# Design review: a nanobody against a thiamin-binding domain protein

The surface this nanobody covers is largely hydrophobic, made of strand side chains bordered by loops. It belongs to a thiamin pyrophosphokinase thiamin-binding domain-containing protein from Candidatus Atribacteria bacterium 4572_76. The structures and binding effects described here, however believable, are computed rather than measured.

Target sequence: MTAFIKEPGLEMGIIEREKIFFRKIGAGLSLIPLDEKVSGVTITGCKYSLEAGSLLRYKTRGISNIIEQEKAVITVENGLLSYVLNNDISSSTIPD

Starting nanobody: EVQLVESGGGLVQAGGSLRLSCVASGITSLSPIMAWYRQPPGNERDWVATIMRELTLYADSVKGRFTVSRDNAKNTLYLQMNSLEPEDTATYYCWDILKNIWGQGTLVTVSS

Predicted structure:
Amino acid sequence: MTAFIKEPGLEMGIIEREKIFFRKIGAGLSLIPLDEKVSGVTITGCKYSLEAGSLLRYKTRGISNIIEQEKAVITVENGLLSYVLNNDISSSTIPD
Amino acid sequence: EVQLVESGGGLVQAGGSLRLSCVASGITSLSPIMAWYRQPPGNERDWVATIMRELTLYADSVKGRFTVSRDNAKNTLYLQMNSLEPEDTATYYCWDILKNIWGQGTLVTVSS
């Protein structure tokens, strides 16, 4: 399941292994761990990269990103990771 | 077998408030990702709000008026609806996104 909410300028979904975003330069990308720890997370094509790192459910720093390349790729080795892709939405709420 | 049961709907005058509840039955807990949708009479289901652990997101039409929250000890999802308008009239559904389970809905009618 790659997306479960799609509205103008807003997409939300689950990343079990890999998610690829095309033609989303400038979009905000938030990653929210659904497990206590999600590991083996690699982020390319975004302002802030990550290589085989970990995201912790109770930590909010570093979960906000911006897509900067035509192809952005998020991969996950262990755990469930959710995402919020937000472009051109002024009224959406995204945690820090 | 898991079921979601919404409650708290009813008739309310414009400007009023209601708090909806969605309770999971059985031995399992609500998933970390839950959503509220609503279906106005004669229309399709529209997204209202999503809660992903600590992250909350709202449709433009309800932002600032509705608040989604959860109480894990009670295994309950809430939707606090303030400053209700006639256009908020709908059957409200909770959705456990990871389990793909919908509640049966609770009717909210907002009169002028």

Numbering runs sequentially along each chain and follows no antibody scheme. At the start, the binder's framework Trp47 and CDR2 cover target Ile5, Met12 and Ile32, while CDR1 and CDR3 meet target Phe4, Ile14 and Leu34. Each round changes the template, meaning the best design so far.

## Round 1: p.Thr50Ile

The p.Thr50Ile variant is dropped, with weaker predicted binding. In CDR2, Thr50 rests on target Ile5 and Met12, whereas the variant has no reliable docked position. Isoleucine suits such greasy neighbours chemically, so its extra bulk may be the problem.

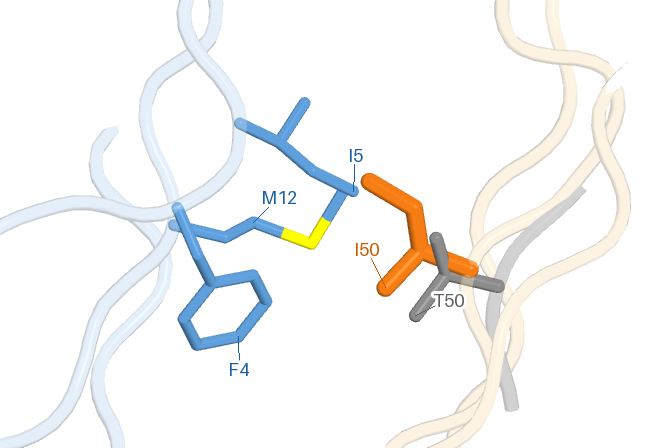
Binder p.Thr50Ile, laid onto the earlier pose beside target Phe4, Ile5 and Met12, with the old side chain gray, the new one orange and the target's residues blue. Each close-up shows one of several predicted models, with close polar atoms joined by dashes; only those that persist from model to model count as bonds in the text.

## Round 2: p.Pro32Tyr, p.Met52Ile and p.Arg53Val

If p.Pro32Tyr, p.Met52Ile and p.Arg53Val are introduced, predicted binding improves, and this becomes the template. In CDR1, Pro32 only grazes target Leu34, while Tyr32 packs against and hydrogen bonds to target Arg57. In CDR2, position 52 moves from target Met12 to target Ile32.

Binder Arg53 bonds to the backbone of target Arg57 but brings two positive charges close together. Val53 removes that pairing and nestles against target Ile32, Arg57 and Tyr58. Less repulsion and better packing are plausible causes, though no single change can take the credit.

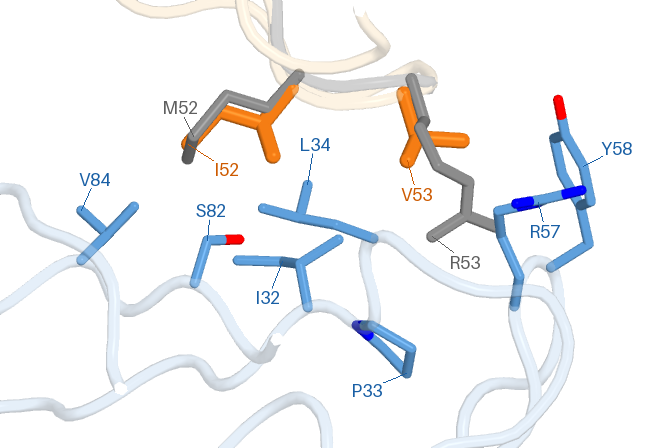
Binder p.Arg53Val and p.Met52Ile near target Ile32, Arg57 and Tyr58.

## Round 3: p.Ile52Leu and p.Trp95Val

With p.Ile52Leu and p.Trp95Val, affinity is expected to fall sharply, and the template stays. Binder Ile52 lies on target Ile32, and CDR3's Trp95 on target Ala3. The variant cannot be placed with confidence. Either the shifted branch at 52 or the loss of a broad ring at 95 could be responsible.

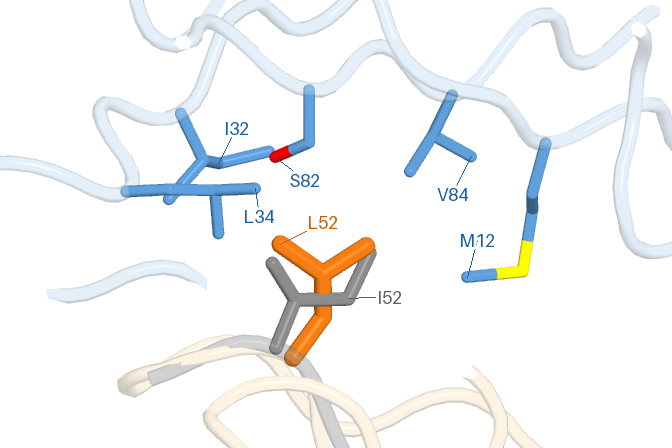
Binder p.Ile52Leu near target Met12, Ile32 and Val84.

## Round 4: p.Tyr32Phe, p.Val53Ala and p.Leu98Gly

Combining p.Tyr32Phe, p.Val53Ala and p.Leu98Gly gives a binder predicted to be far looser than the template. No dependable pose emerges, and each change takes something away. Phe32 lacks the hydroxyl available for bonding to target Arg57, and Ala53 offers less to target Ile32 and Tyr58. In CDR3, glycine deletes the side chain that covers target Ile14, Leu34 and Leu80.

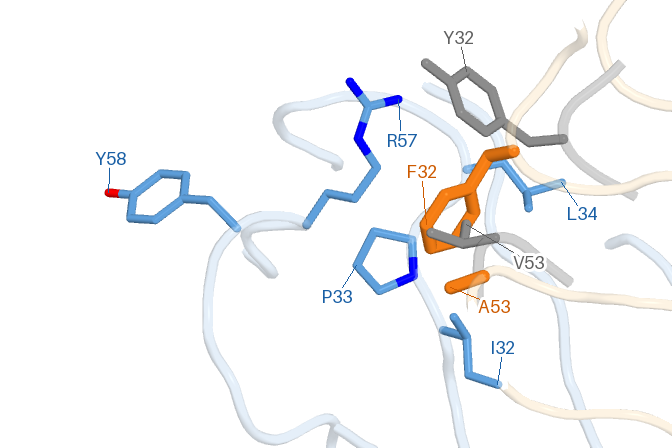
Binder p.Tyr32Phe and p.Val53Ala near target Ile32, Arg57 and Tyr58.

## Round 5: p.Thr50Ile and p.Ile97Leu

The variant with p.Thr50Ile and p.Ile97Leu is set aside, its modelled binding much weaker and its pose uncertain. In the template, Thr50 touches target Met12, and CDR3's Ile97 only brushes target Met1, Ala3, Ile5 and Ile14. Ile50 is already unfavorable alone, so this says little about Leu97.

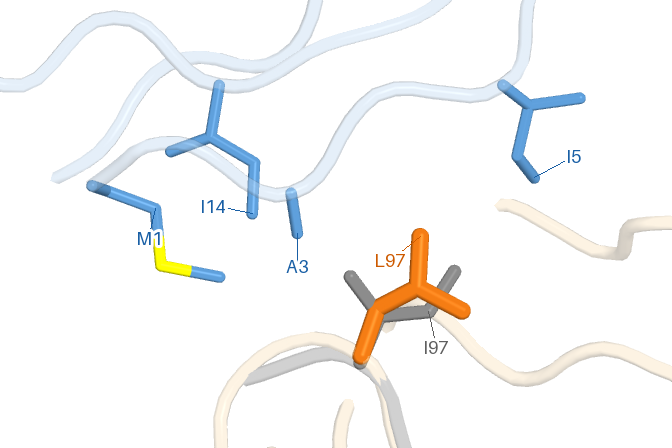
Binder p.Ile97Leu, laid onto the earlier pose beside target Met1, Ala3, Ile5 and Ile14.

## Round 6: p.Tyr32Ala and p.Glu54Tyr

If the binder takes p.Tyr32Ala and p.Glu54Tyr, predicted binding weakens, so neither is kept. Ala32 gives up the packing and hydrogen bond with target Arg57 and just skims target Leu34. In CDR2, Tyr54 retains the glutamate's contact with target Tyr58, reaches target Arg61 and Gly62, and bonds to the Gly62 backbone. The added contacts do not make the pair a gain.

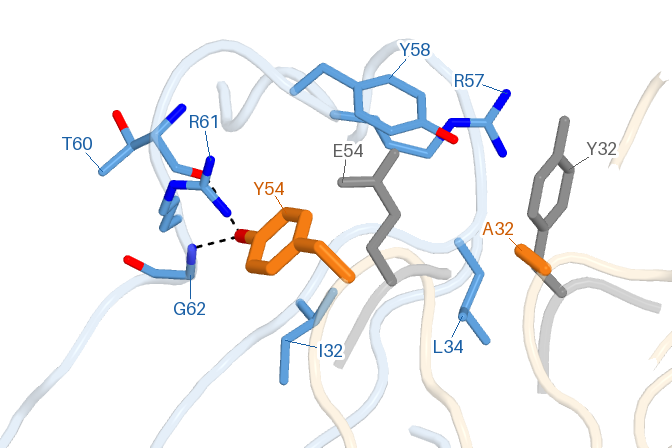
Binder p.Glu54Tyr and p.Tyr32Ala near target Arg57, Tyr58, Arg61 and Gly62.

## Round 7: p.Tyr32Ala and p.Val53Leu

Given p.Tyr32Ala and p.Val53Leu, computed affinity decreases, and the template is unchanged. Binder Ala32 again loses target Arg57. Leu53 holds target Ile32 and Arg57 but, unlike valine, misses Tyr58. Alanine at 32 is common to this setback and the previous one, making it a suspect, though it is never tried alone.

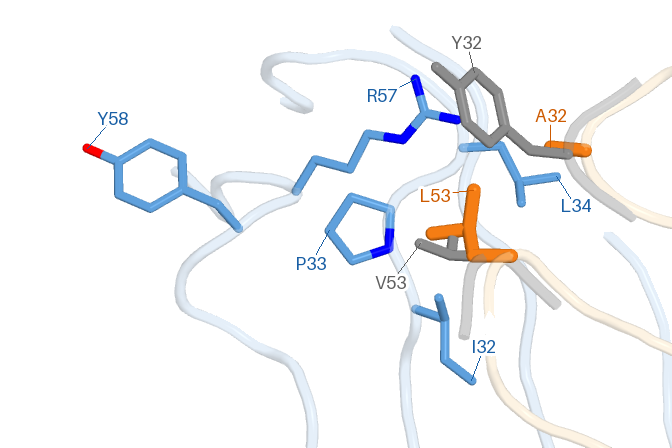
Binder p.Val53Leu and p.Tyr32Ala near target Ile32, Leu34, Arg57 and Tyr58.

## Round 8: p.Ile33Val and p.Leu98Ile

The pair p.Ile33Val and p.Leu98Ile is modelled as far looser than the template and is discarded. CDR1's Ile33 and CDR3's Leu98 share target Ile14 and Leu34, with Leu98 also reaching Leu80. The variant finds no trustworthy pose. Both replacements remain hydrophobic, which suggests that reach or branching matters on this patch.

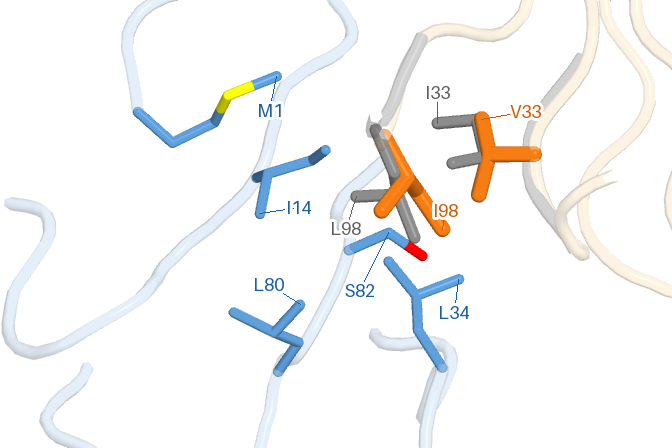
Binder p.Leu98Ile and p.Ile33Val, laid onto the earlier pose beside target Ile14, Leu34 and Leu80.

## Round 9: p.Leu55Tyr, p.Leu57Arg and p.Leu98Tyr

The variant carrying p.Leu55Tyr, p.Leu57Arg and p.Leu98Tyr is dropped, with much poorer predicted binding and no settled pose. In the template, CDR2's Leu55 sits on target Ile32, its Leu57 on target Met12 and Val84, and Leu98 on target Ile14, Leu34 and Leu80. Bulky rings and a charge may fit these nonpolar spots badly, but their effects cannot be separated.

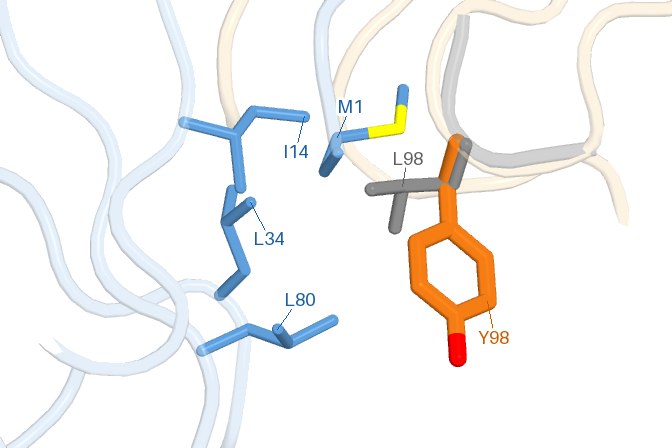
Binder p.Leu98Tyr, laid onto the earlier pose beside target Ile14, Leu34 and Leu80.

## Round 10: p.Ile52Met, p.Val53Asp and p.Glu54Met

If p.Ile52Met, p.Val53Asp and p.Glu54Met go in together, binding is expected to weaken greatly, and the template stands. This CDR2 stretch normally covers target Ile32, Arg57 and Tyr58, but the variant's placement is unresolved. Aspartate might seem a partner for target Arg57, yet it would also press a charge against target Ile32. That is one possible cost among the changes.

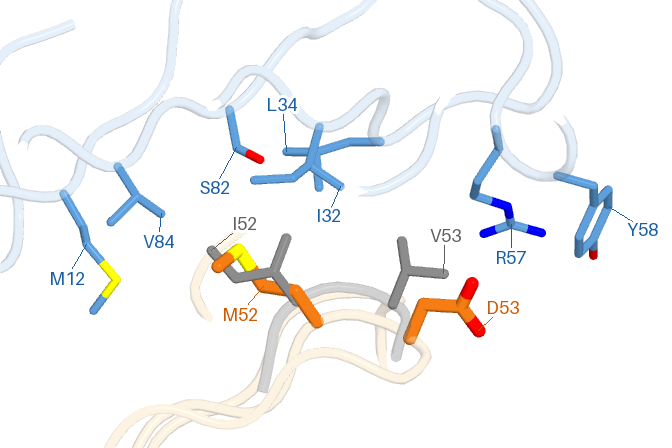
Binder p.Ile52Met and p.Val53Asp near target Ile32, Arg57 and Tyr58.

## Round 11: p.Glu54His

With p.Glu54His, predicted affinity goes down, and glutamate stays. Binder Glu54 leans on target Tyr58, while His54 contacts target Arg61 instead. Losing the Tyr58 contact may matter, as may losing a negative charge beside an arginine-bearing part of the target.

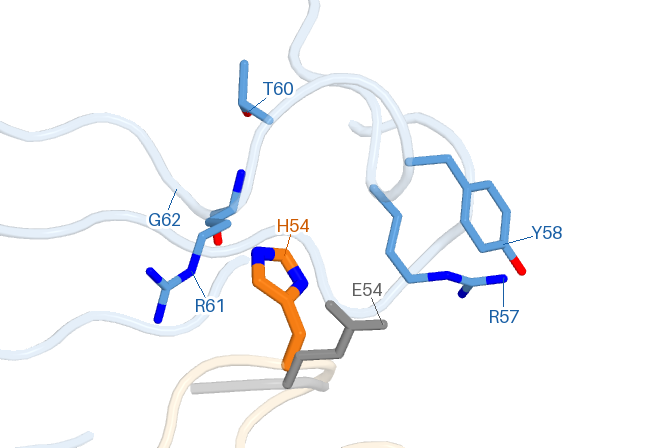
Binder p.Glu54His near target Arg57, Tyr58 and Arg61.

## Round 12: p.Tyr32Gln and p.Ile33Leu

Together, p.Tyr32Gln and p.Ile33Leu give a binder predicted to be tighter, which becomes the template. Gln32 loses the tyrosine's hydrogen bond to target Arg57 and only lightly meets target Leu34, Arg57 and Tyr58. Leu33 keeps target Ile14 and Leu34 and adds Phe4. Fuller hydrophobic packing is a reasonable explanation, although the changes are not separated. The tyrosine's hydrogen bond is evidently dispensable in this combination.

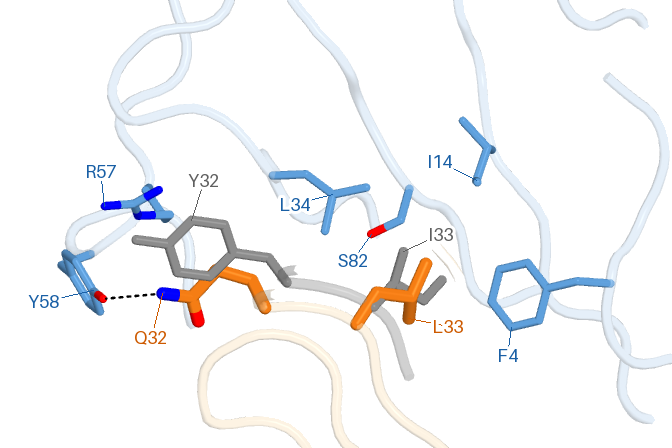
Binder p.Ile33Leu and p.Tyr32Gln near target Phe4, Ile14, Leu34 and Arg57.

## Round 13: p.Thr50Ile and p.Val53Ile

The variant with p.Thr50Ile and p.Val53Ile is rejected, its predicted binding far weaker and its docking unreliable. Both side chains grow where the template already makes contact, Thr50 with target Ile5 and Met12, and Val53 with target Ile32, Arg57 and Tyr58. Crowding is plausible, but the presence of Ile50 prevents a verdict on Ile53.

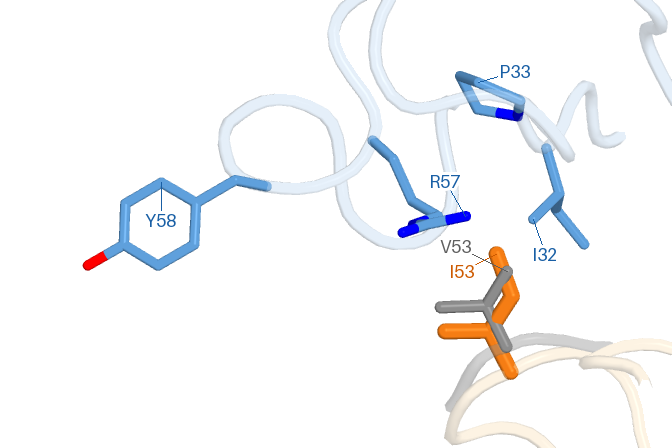
Binder p.Val53Ile near target Ile32, Arg57 and Tyr58.

## Round 14: p.Leu57Val

If p.Leu57Val is introduced, modelled binding stays about the same, and the template keeps leucine. Binder position 57 holds target Met12 and trades Val84 for Leu10. Elsewhere, binder Gln32 gains packing on target Arg57, and framework Tyr37 on target Ile5. This spot appears to accept either aliphatic side chain.

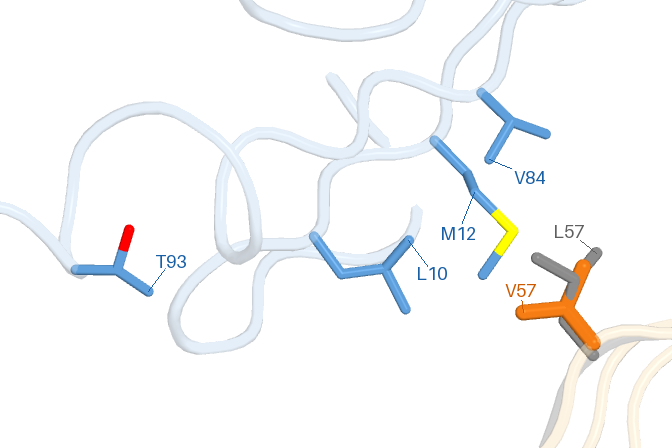
Binder p.Leu57Val near target Leu10, Met12 and Val84.

## Round 15: p.Leu33Ala

With p.Leu33Ala, computed affinity drops steeply, so leucine remains. Binder Leu33 spans target Phe4, Ile14 and Leu34, while alanine makes no consistent contact with the target. This lone change is good evidence that the patch needs a sizeable hydrophobic side chain to fill it.

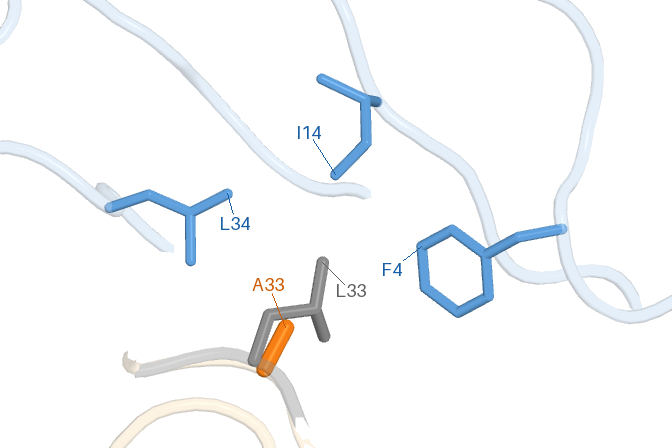
Binder p.Leu33Ala near target Phe4, Ile14 and Leu34.

## Round 16: p.Ile97Thr

The change p.Ile97Thr leaves the binder predicted to be looser than the template and is not kept. Both residues touch target Phe4, and binder Gln32 even gains packing on target Arg57, so the contacts do not explain the decline. A smaller, more polar side chain may simply be a poorer partner for the ring.

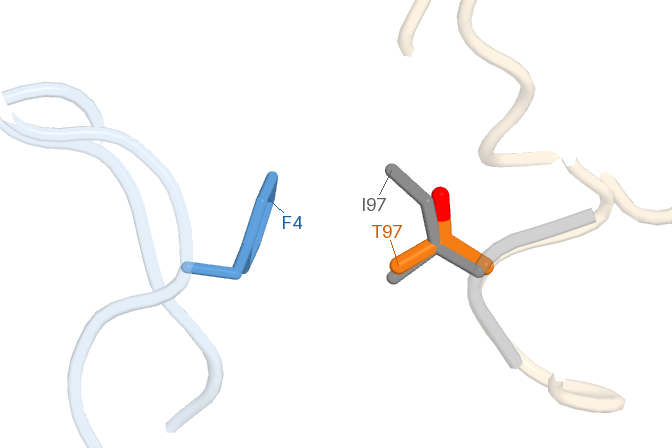
Binder p.Ile97Thr beside target Phe4.

## Round 17: p.Thr50Val

The p.Thr50Val variant is a keeper, with better predicted binding, and becomes the template. Val50 retains target Ile5 and Met12 and adds Phe4. Binder Tyr37 gains a hydrogen bond to the backbone of target Phe4, Trp95 packs on that residue, and Gln32 meets target Arg57. Binder Trp47 lets go of target Glu7.

Valine replaces threonine's hydroxyl with a methyl at nearly the same size. Read alongside the isoleucine variants, this suggests a nonpolar site with little spare room.

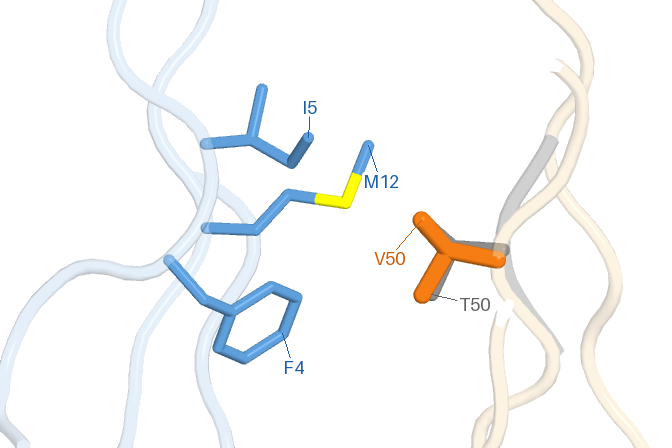
Binder p.Thr50Val near target Phe4, Ile5 and Met12.

## Round 18: p.Ile52Tyr

If p.Ile52Tyr is introduced, predicted binding weakens markedly, and isoleucine stays. Binder Ile52 rests on target Ile32, whereas Tyr52 lies against target Leu10, Met12 and Val84 in a different binding pose. The ring probably cannot be accommodated in the original arrangement.

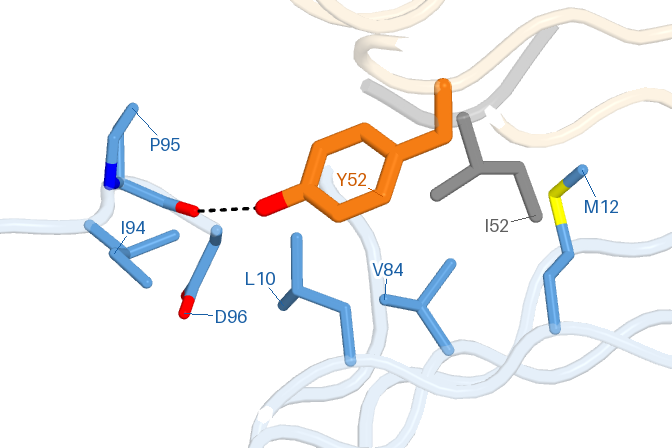
Binder p.Ile52Tyr, with the old binder laid onto the new pose, near target Leu10, Met12 and Val84.

## Round 19: p.Glu54Asp and p.Leu98Phe

With p.Glu54Asp and p.Leu98Phe, affinity is expected to fall a long way, and the template holds. The shorter Asp54 keeps the charge but scarcely reaches target Tyr58, and position 98 shifts from target Leu34 to Leu80. Binder Gln32 also loses target Arg57, and Tyr37 loses its bond to the backbone of target Phe4. Either change could be disturbing the wider fit.

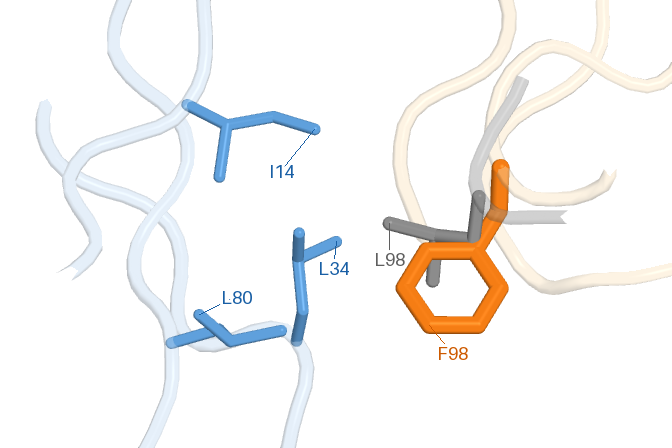
Binder p.Leu98Phe near target Ile14, Leu34 and Leu80.

## The final design and what the target wants

The best design comes from round 17 and is predicted to bind far better than the start, with a confidently modelled interface. Relative to the start, it carries p.Pro32Gln, p.Ile33Leu, p.Thr50Val, p.Met52Ile and p.Arg53Val.

Final nanobody: EVQLVESGGGLVQAGGSLRLSCVASGITSLSQLMAWYRQPPGNERDWVAVIIVELTLYADSVKGRFTVSRDNAKNTLYLQMNSLEPEDTATYYCWDILKNIWGQGTLVTVSS

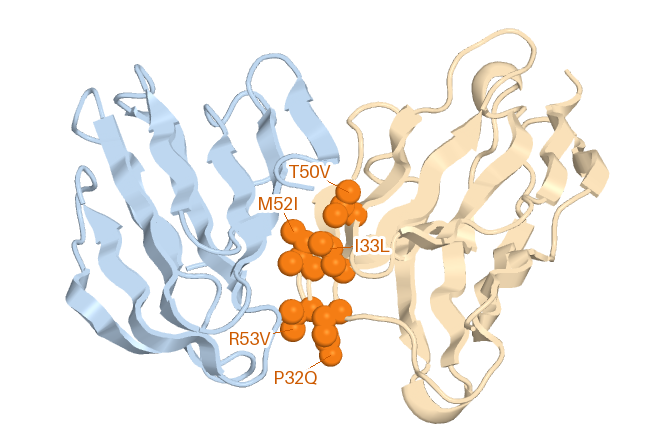
The final complex, with the target pale blue, the binder pale orange and side chains that differ from the start as orange spheres.

The predictions favor closely fitted hydrophobic side chains over the target's strands. The clearest evidence is for binder Leu33 across target Phe4, Ile14 and Leu34, and Val50 against target Phe4, Ile5 and Met12. Binder Trp95 and Ile97 also cover target Phe4, while Tyr37 bonds to its backbone. Binder Trp47 and either leucine or valine at 57 cover target Met12, and Leu98 sits on target Leu34.

Around target Ile32, the favored binder residues are the aliphatic Ile52, Val53 and Leu55. Polar side chains belong beside target Arg57 and Tyr58, where binder Gln32 packs on the arginine and hydrogen bonds to the tyrosine, and Glu54 leans on that same tyrosine.

Single changes argue against alanine at binder position 33, isoleucine at 50, tyrosine at 52, histidine at 54 and threonine at 97. Combined changes argue more tentatively against a charge at 53, alanine at 32 and replacing Leu98. Throughout, the predictions favor matching size and shape to each spot over adding bulk.